User: What is the target, and where does the antibody sit?

Expert: It is a bacterial methionine–tRNA ligase, possibly just one domain. The modelled site is largely loops, mixing charged and aromatic side chains.

User: Here is the target: MGKLLWQQAAFWPALGTLGIDVTTQDSPGEITIDDFVKVELKTARVKAVEPHPDADKLLVLTVEVGEEERTICAGIRQWWQPEQLVGKNIIIVANLAPRKLRGVLSQGMLLAVQDGDSVVPLTSMNPVQSGLRVS
And the starting Fv: VH: QVQLQQPGAELVKPGTSMKLSCKASGYNFTSSIIHWVKQRPGQGLEWIGMINARFGITKYNENFKSKATLTVDKSSSTAYMQFSSLTSEDSAVYYCVRIEVLPFYSSYFLAYWGQGTTLTVSS VL: DIVLTQSPASLAVSLGQRATISCRASESLDLDEYDDLHWYQQKPGQPPKLLIFRASDLQSGIPVRFSGSGSRTDFTLTINPVEADDVATYYCHQNLNNPWTFGSGTKLEIK

Computed backbone of the complex, before any changes:
């Protein structure tokens, strides 16, 4: 549609997340497969979940990623209780630089979608082992 | 178009119980989170709490736990705040507020406000 | 509880000039790569209206003459240039920790 005729002249820098910049309707632009492979997506299994001690929005997930365990902070606390998440398979960005979030080290990022006002974690259609690379 | 509709005014007697309503339209209420905020005349804003319509999860400001109960009715797309026993200190404007969510950043904030209900508690 | 101290309590500014409103938090509001500090405008008889979220991000539909700056504990809302439509009370708000709190407000008037 209009994208085909105009997108190069009307390109705006993306400021954050997919589909969130309501002031422009630009997507992030095309990437190559070489760009995609820089992002390491892996399956993980949720082993434990606790409320973050110092951030009302966060849950602290202990996740199994193959042979290792990681701690991941996820901003899903308003939608999910710990007992709903323990034992579930999730998908993480495994090579995101670690960040300390109000005293807790977060070693990756949980993938989720926004469905209306809800934030819903992504998983595999069937159970799989943790630590598998997503392609 | 997102709208949160609240009655403009309510006049009630001390010691009674009542529900303030907040009717949502223009979006999927079943995935909604509604917050409530109190404002006394000429004073600042106080956050009361929130309810997640999908699962009934609630969180409260500790100062309001004994005063207010948050509920939803999914069939009517309506959120409610019920008072346990009204006093003159409960006279205020009460807003219901829908959040806006930004994925990737664990970020959400009070974005879409109802017009507010002016509650007067008078003997 | 996180206390937000706004200054000044009231401010009179000539049309076309700059208004600067300060908000100081009793503890750091940083979370991840942003601060959980937001700015609201409230005109008489109306609900609060979101202007700025995460300290410096402009809400859709808000004029660029509104801007936010600062981090951690010290934040500023700037209105430049001030227009007649800006007569209102301005509140900062944090949603980092329960209870979520608001500043006491700053009334802006035209001189």

Expert: All structures and binding outcomes here come from computation, not measurement. H: and L: mark the antibody's heavy and light chains, each numbered sequentially; unprefixed residues are the target's.

User: Estimate how H:I33V/H:K59R/H:S106G/H:S107R affects binding. H:Ile33 packs on Gln78 and Trp79, H:Lys59 pairs with Asp56, H:Ser106 bonds to Gly75, and H:Ser107 has no steady contact.

Expert: It is predicted to improve binding, and becomes the incumbent. The pose shifts: H:Val33 keeps Trp79, H:Arg59 keeps the salt bridge, and H:Arg107 grazes the target. H:Gly106's backbone bonds to Lys57, perhaps helped by glycine's flexibility, though no mutation can be credited alone.

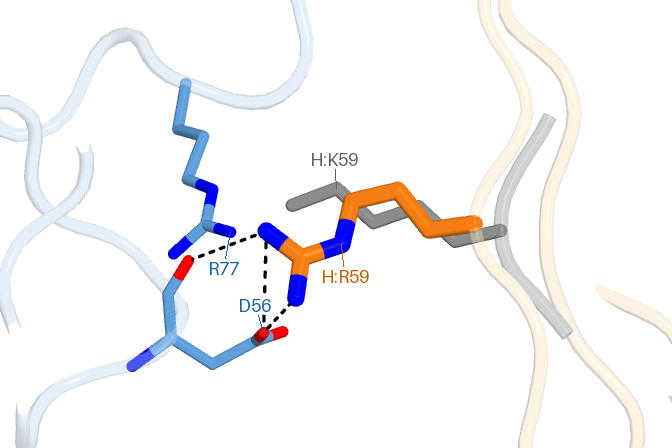
H:K59R beside Asp56 and Arg77, with the old side chain gray, the new orange and target residues blue. Dashes in these pictures mark polar contacts in a single prediction; some don't hold up in repeat predictions, and the text doesn't count them.

User: Would L:R54Y/L:N97T outcompete the incumbent? L:Arg54 has no steady contact; L:Asn97 hydrogen-bonds to Asp54.

Expert: Yes, it is predicted to, so it takes over. L:Tyr54 bonds to Lys57, L:Thr97 only brushes Asp54 and Asp56, and H:Arg54 gains a salt bridge to Asp115. Removing a positive charge near Lys57 may help.

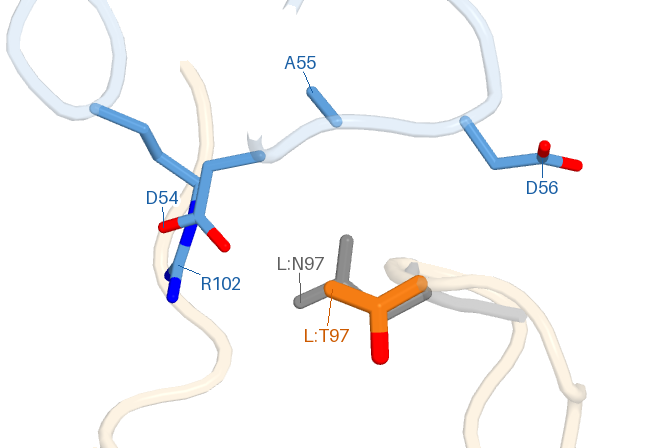
L:N97T with Asp54, Ala55, Asp56 and Arg102.

User: Does H:Y27F/H:S31Y/H:N52I/H:F55L make a stronger partner? H:Tyr27 grazes Asp117, H:Ser31 bonds to Asp117 and Ser118, H:Asn52 bonds to Gln78's backbone, and H:Phe55 packs on Trp80.

Expert: No, a far weaker one is predicted. The pose shifts. H:Tyr31 and H:Ile52 pack but lose the bonds to Asp117 and Gln78, and H:Leu55 leaves Trp80. Small polar side chains probably suit those exposed backbone groups better.

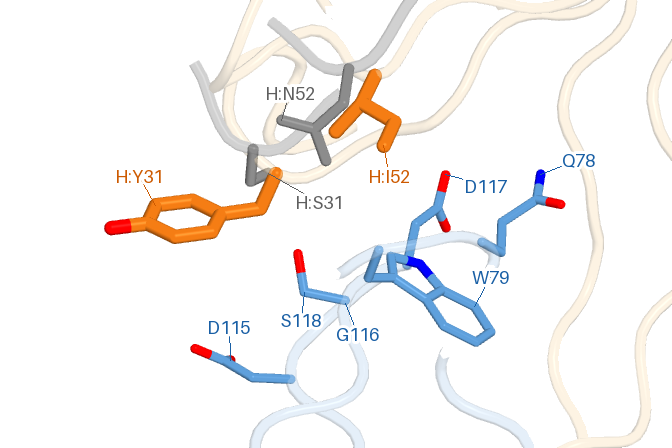
H:S31Y and H:N52I with Gln78, Trp79, Asp117 and Ser118.

User: With H:S31P/H:R54H/H:F104L/L:L96Y, do we lose affinity? H:Ser31 bonds as before, H:Arg54 pairs with Asp115, H:Phe104 lacks steady contacts, and L:Leu96 packs on Ala55 and Arg102.

Expert: Yes, predicted affinity falls. H:Leu104 reaches Leu5 and L:Tyr96 bonds to Arg102, but H:Pro31 and H:His54 lose their polar contacts, and L:Glu27 loses Arg102. Those losses may outweigh the additions.

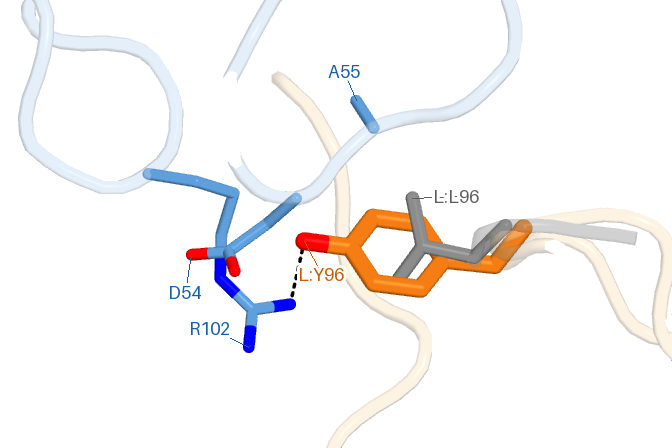
L:L96Y with Asp54, Ala55 and Arg102.

User: Does L:D30S/L:Y54D bind more tightly? L:Asp30's backbone bonds to Arg102, and L:Tyr54 bonds to Lys57.

Expert: No, modelled binding is essentially unchanged, and the incumbent stays. Serine keeps the backbone bond, which needs no particular side chain. The pose shifts and L:Asp54 makes no steady contact, suggesting the tyrosine's bond is dispensable.

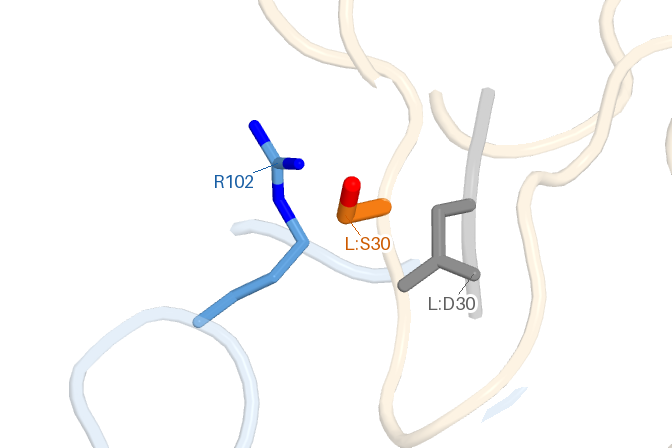
L:D30S beside Arg102.

User: Label H:I99Q/H:Y105F as gain, loss or neutral. H:Ile99 grazes Gln78, Trp79 and Asp117. H:Tyr105 packs on Gly75, Ile76, Leu110, Ala112 and Val119, and bonds to Leu110's backbone.

Expert: A predicted loss. H:Gln99 bonds to Gln78, but H:His35 stops doing so, and H:Phe105 has no steady contact. The hydroxyl may be what holds the ring in this hydrophobic patch.

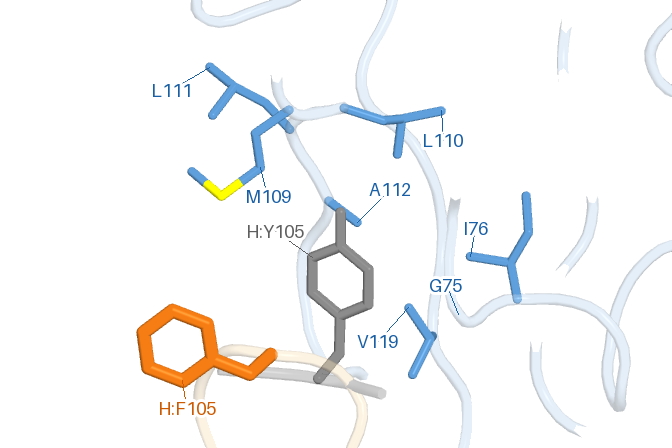
H:Y105F with Gly75, Ile76, Leu110, Ala112 and Val119.

User: What is your estimate for H:F55D/H:Y105G? H:Phe55 rests on Trp80, and H:Tyr105 occupies that patch.

Expert: It is expected to impair binding. H:Asp55 bonds to Gln84, while glycine leaves the patch empty. One new hydrogen bond probably cannot repay the lost aromatic packing.

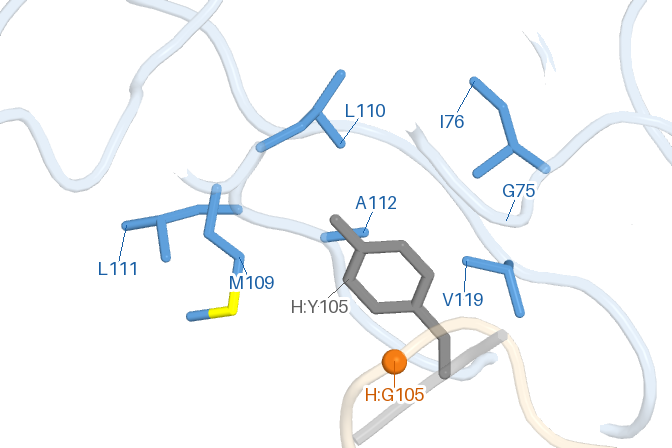
H:Y105G with Gly75, Ile76, Leu110, Ala112 and Val119.

User: Would H:V101P/L:N98Y beat the incumbent? H:Val101 packs on Trp79, Gln114 and Asp117, with a backbone bond to Gln114; L:Asn98 grazes Asp56.

Expert: No, it is predicted to lose by a wide margin. H:Pro101 keeps only its Gln114 packing, perhaps because proline lacks a backbone NH. L:Tyr98 engages Asp56 but may crowd it, since H:Arg59 and L:Trp100 lose their bonds there.

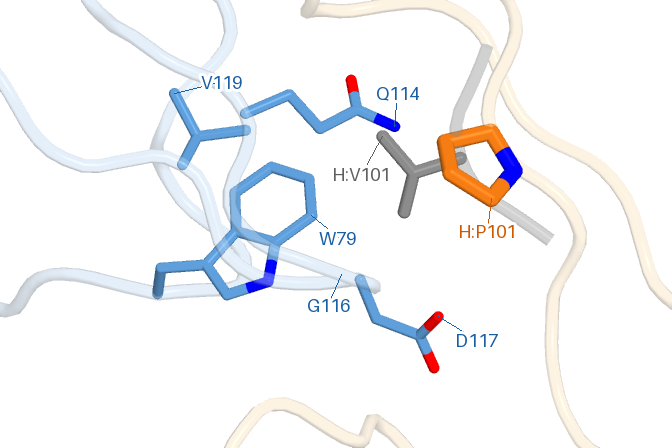
H:V101P with Trp79, Gln114 and Asp117.

User: Could you check whether H:V101I/L:Y54V gives a stronger partner? H:Val101 sits as described, and L:Tyr54 bonds to Lys57.

Expert: The prediction is a weaker one. L:Val54 makes no steady contact. H:Ile101 adds Val119 but loses the Gln114 backbone bond, the pose shifts, and H:Tyr105 partly disengages. The extra bulk may disturb the loop's fit.

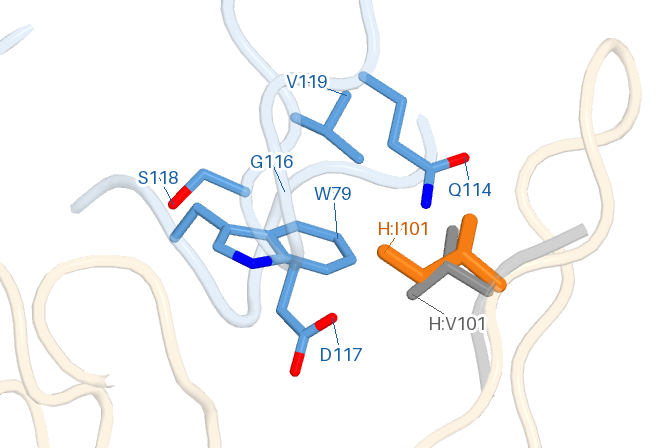
H:V101I with Trp79, Gln114, Asp117 and Val119.

User: Does L:Y34G/L:Y54F/L:W100F cost affinity? L:Tyr34 has no steady contact, L:Tyr54 bonds to Lys57, and L:Trp100 bonds to Asp56.

Expert: Yes, computed affinity drops. The pose shifts, L:Phe54 merely brushes Lys57, and L:Phe100 packs on Asp56 without bonding. The missing indole NH is one possible cause.

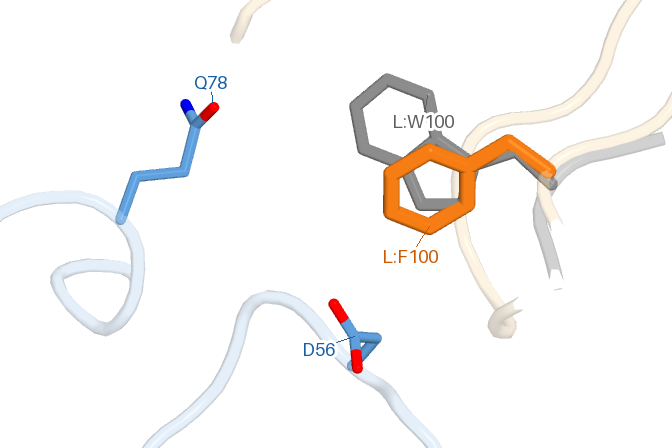
L:W100F with Asp56 and Gln78.

User: Is H:R107F/L:W100F tighter? H:Arg107 now has no steady contact, while L:Trp100 bonds to Asp56.

Expert: No, expected binding is weaker. H:Phe107 finds no partner, L:Phe100 again only packs, and L:Asn95 loses Lys57. The recurrence suggests Asp56 favors a donor here, though neither mutant isolates it.

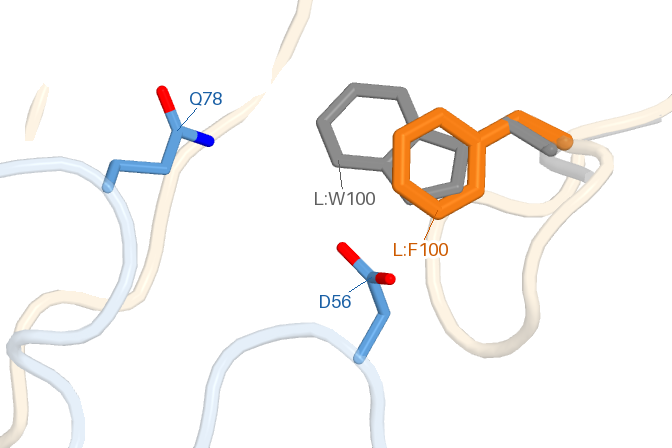
L:W100F beside Asp56 and Gln78.

User: How would you label H:F104Q/H:Y108T/L:S56T? H:Phe104 and L:Ser56 lack steady contacts. H:Tyr108 packs on Lys57, Gln78 and Trp79, bonding to the first two.

Expert: A predicted gain, and the new incumbent. H:Thr108 retains both bonds and the Trp79 packing, H:Gln104 packs on Trp6, and L:Thr56 grazes Lys3. L:Trp100 now packs on Lys57, possibly using room the tyrosine vacates.

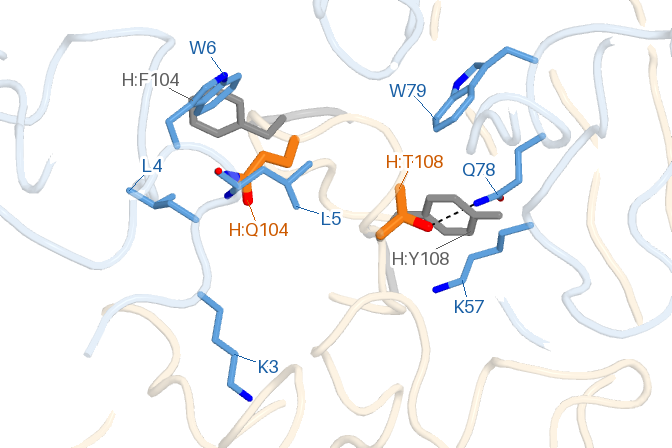
H:Y108T and H:F104Q with Trp6, Lys57, Gln78 and Trp79.

User: Is H:G106F/L:W100L predicted to improve, impair or maintain binding? H:Gly106 brushes Lys57 and Gly75; L:Trp100 holds Asp56 and Lys57.

Expert: Modelled binding is impaired. L:Leu100 loses both partners. H:Phe106 packs on Ala112, Val113 and Val119, apparently competing with H:Tyr105, which loses its Ile76 packing and Leu110 bond.

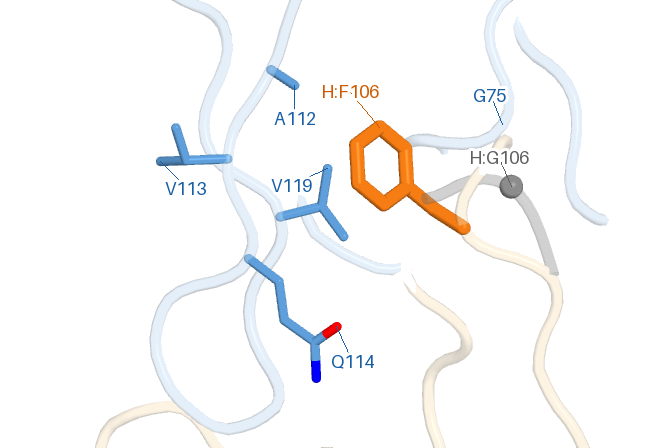
H:G106F with Ala112, Val113 and Val119.

User: Would H:I99L/H:Y105N/H:R107K outcompete the incumbent? H:Ile99 grazes the target, H:Tyr105 fills its patch, and H:Arg107 lacks steady contacts.

Expert: No, it is expected to fall far behind. H:Leu99 and H:Lys107 change little locally, but H:Asn105 loses the patch, the pose shifts, and H:Thr108 loses its bonds. Asparagine is probably too short and polar to replace the ring.

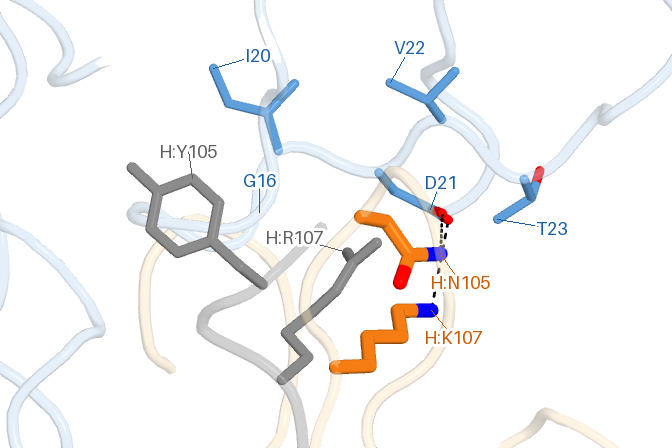
H:Y105N and H:R107K near Gly16, Ile20, Asp21, Val22 and Thr23, with the old binder laid onto the new pose.

User: Is H:S31R/H:I57E/H:R59K a stronger partner? H:Ser31 bonds to Asp117 and Ser118, H:Ile57 packs on Trp80 and Gln81, and H:Arg59 pairs with Asp56.

Expert: No, a much weaker one by prediction. H:Arg31 pairs with Asp115 but drops the Asp117 bond, and H:Lys59 keeps Asp56. H:Glu57 sits near Glu83, and both it and H:Phe55 lose Trp80. Repulsion and lost packing may be responsible.

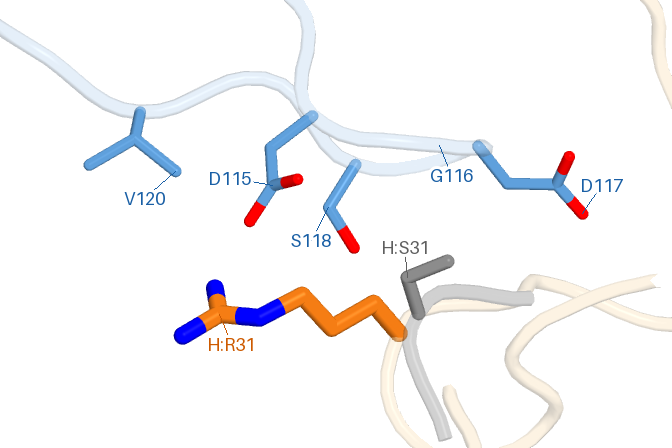
H:S31R with Asp115, Asp117 and Ser118.

User: Which design is best overall?

Expert: The H:F104Q/H:Y108T/L:S56T mutant, which also carries H:I33V/H:K59R/H:S106G/H:S107R and L:R54Y/L:N97T. It is predicted to bind far better than the start, with a confidently modelled interface.

Its sequence is: VH: QVQLQQPGAELVKPGTSMKLSCKASGYNFTSSVIHWVKQRPGQGLEWIGMINARFGITRYNENFKSKATLTVDKSSSTAYMQFSSLTSEDSAVYYCVRIEVLPQYGRTFLAYWGQGTTLTVSS VL: DIVLTQSPASLAVSLGQRATISCRASESLDLDEYDDLHWYQQKPGQPPKLLIFYATDLQSGIPVRFSGSGSRTDFTLTINPVEADDVATYYCHQNLTNPWTFGSGTKLEIK

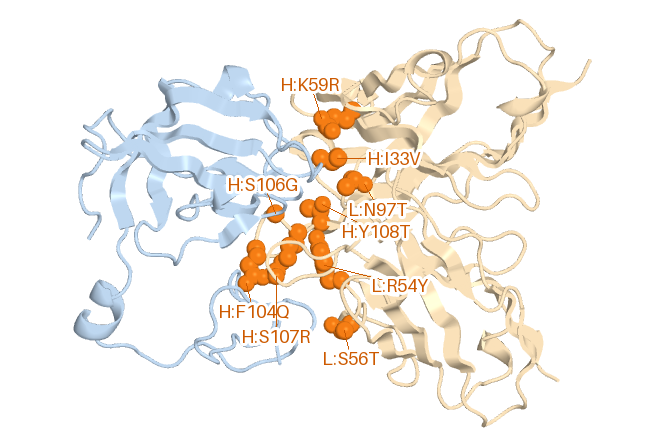
The final complex, with the target pale blue, the binder pale orange and side chains differing from the start as orange spheres.

User: What does this target want from a binder?

Expert: Since mutations come in groups, individual preferences are inferences. The predictions favor H:Tyr105, with its ring in the hydrophobic patch and a bond to Leu110's backbone, supported by compact H:Val101, H:Gly106 and H:Thr108. Trp80 suits hydrophobic H:Phe55 and H:Ile57, while small polar H:Ser31 and H:Asn52 bond to target backbone.

Charged residues get complementary partners: H:Arg59 and the donor L:Trp100 for Asp56, H:Arg98 for Asp117, and L:Asp36, L:Asp32 and L:Glu27 for Lys57, Arg99 and Arg102 respectively.

The predictions disfavor replacing H:Tyr105 or L:Trp100, proline at H:31 or H:101, extra bulk at H:101 or H:106, and acidic side chains beside Trp80.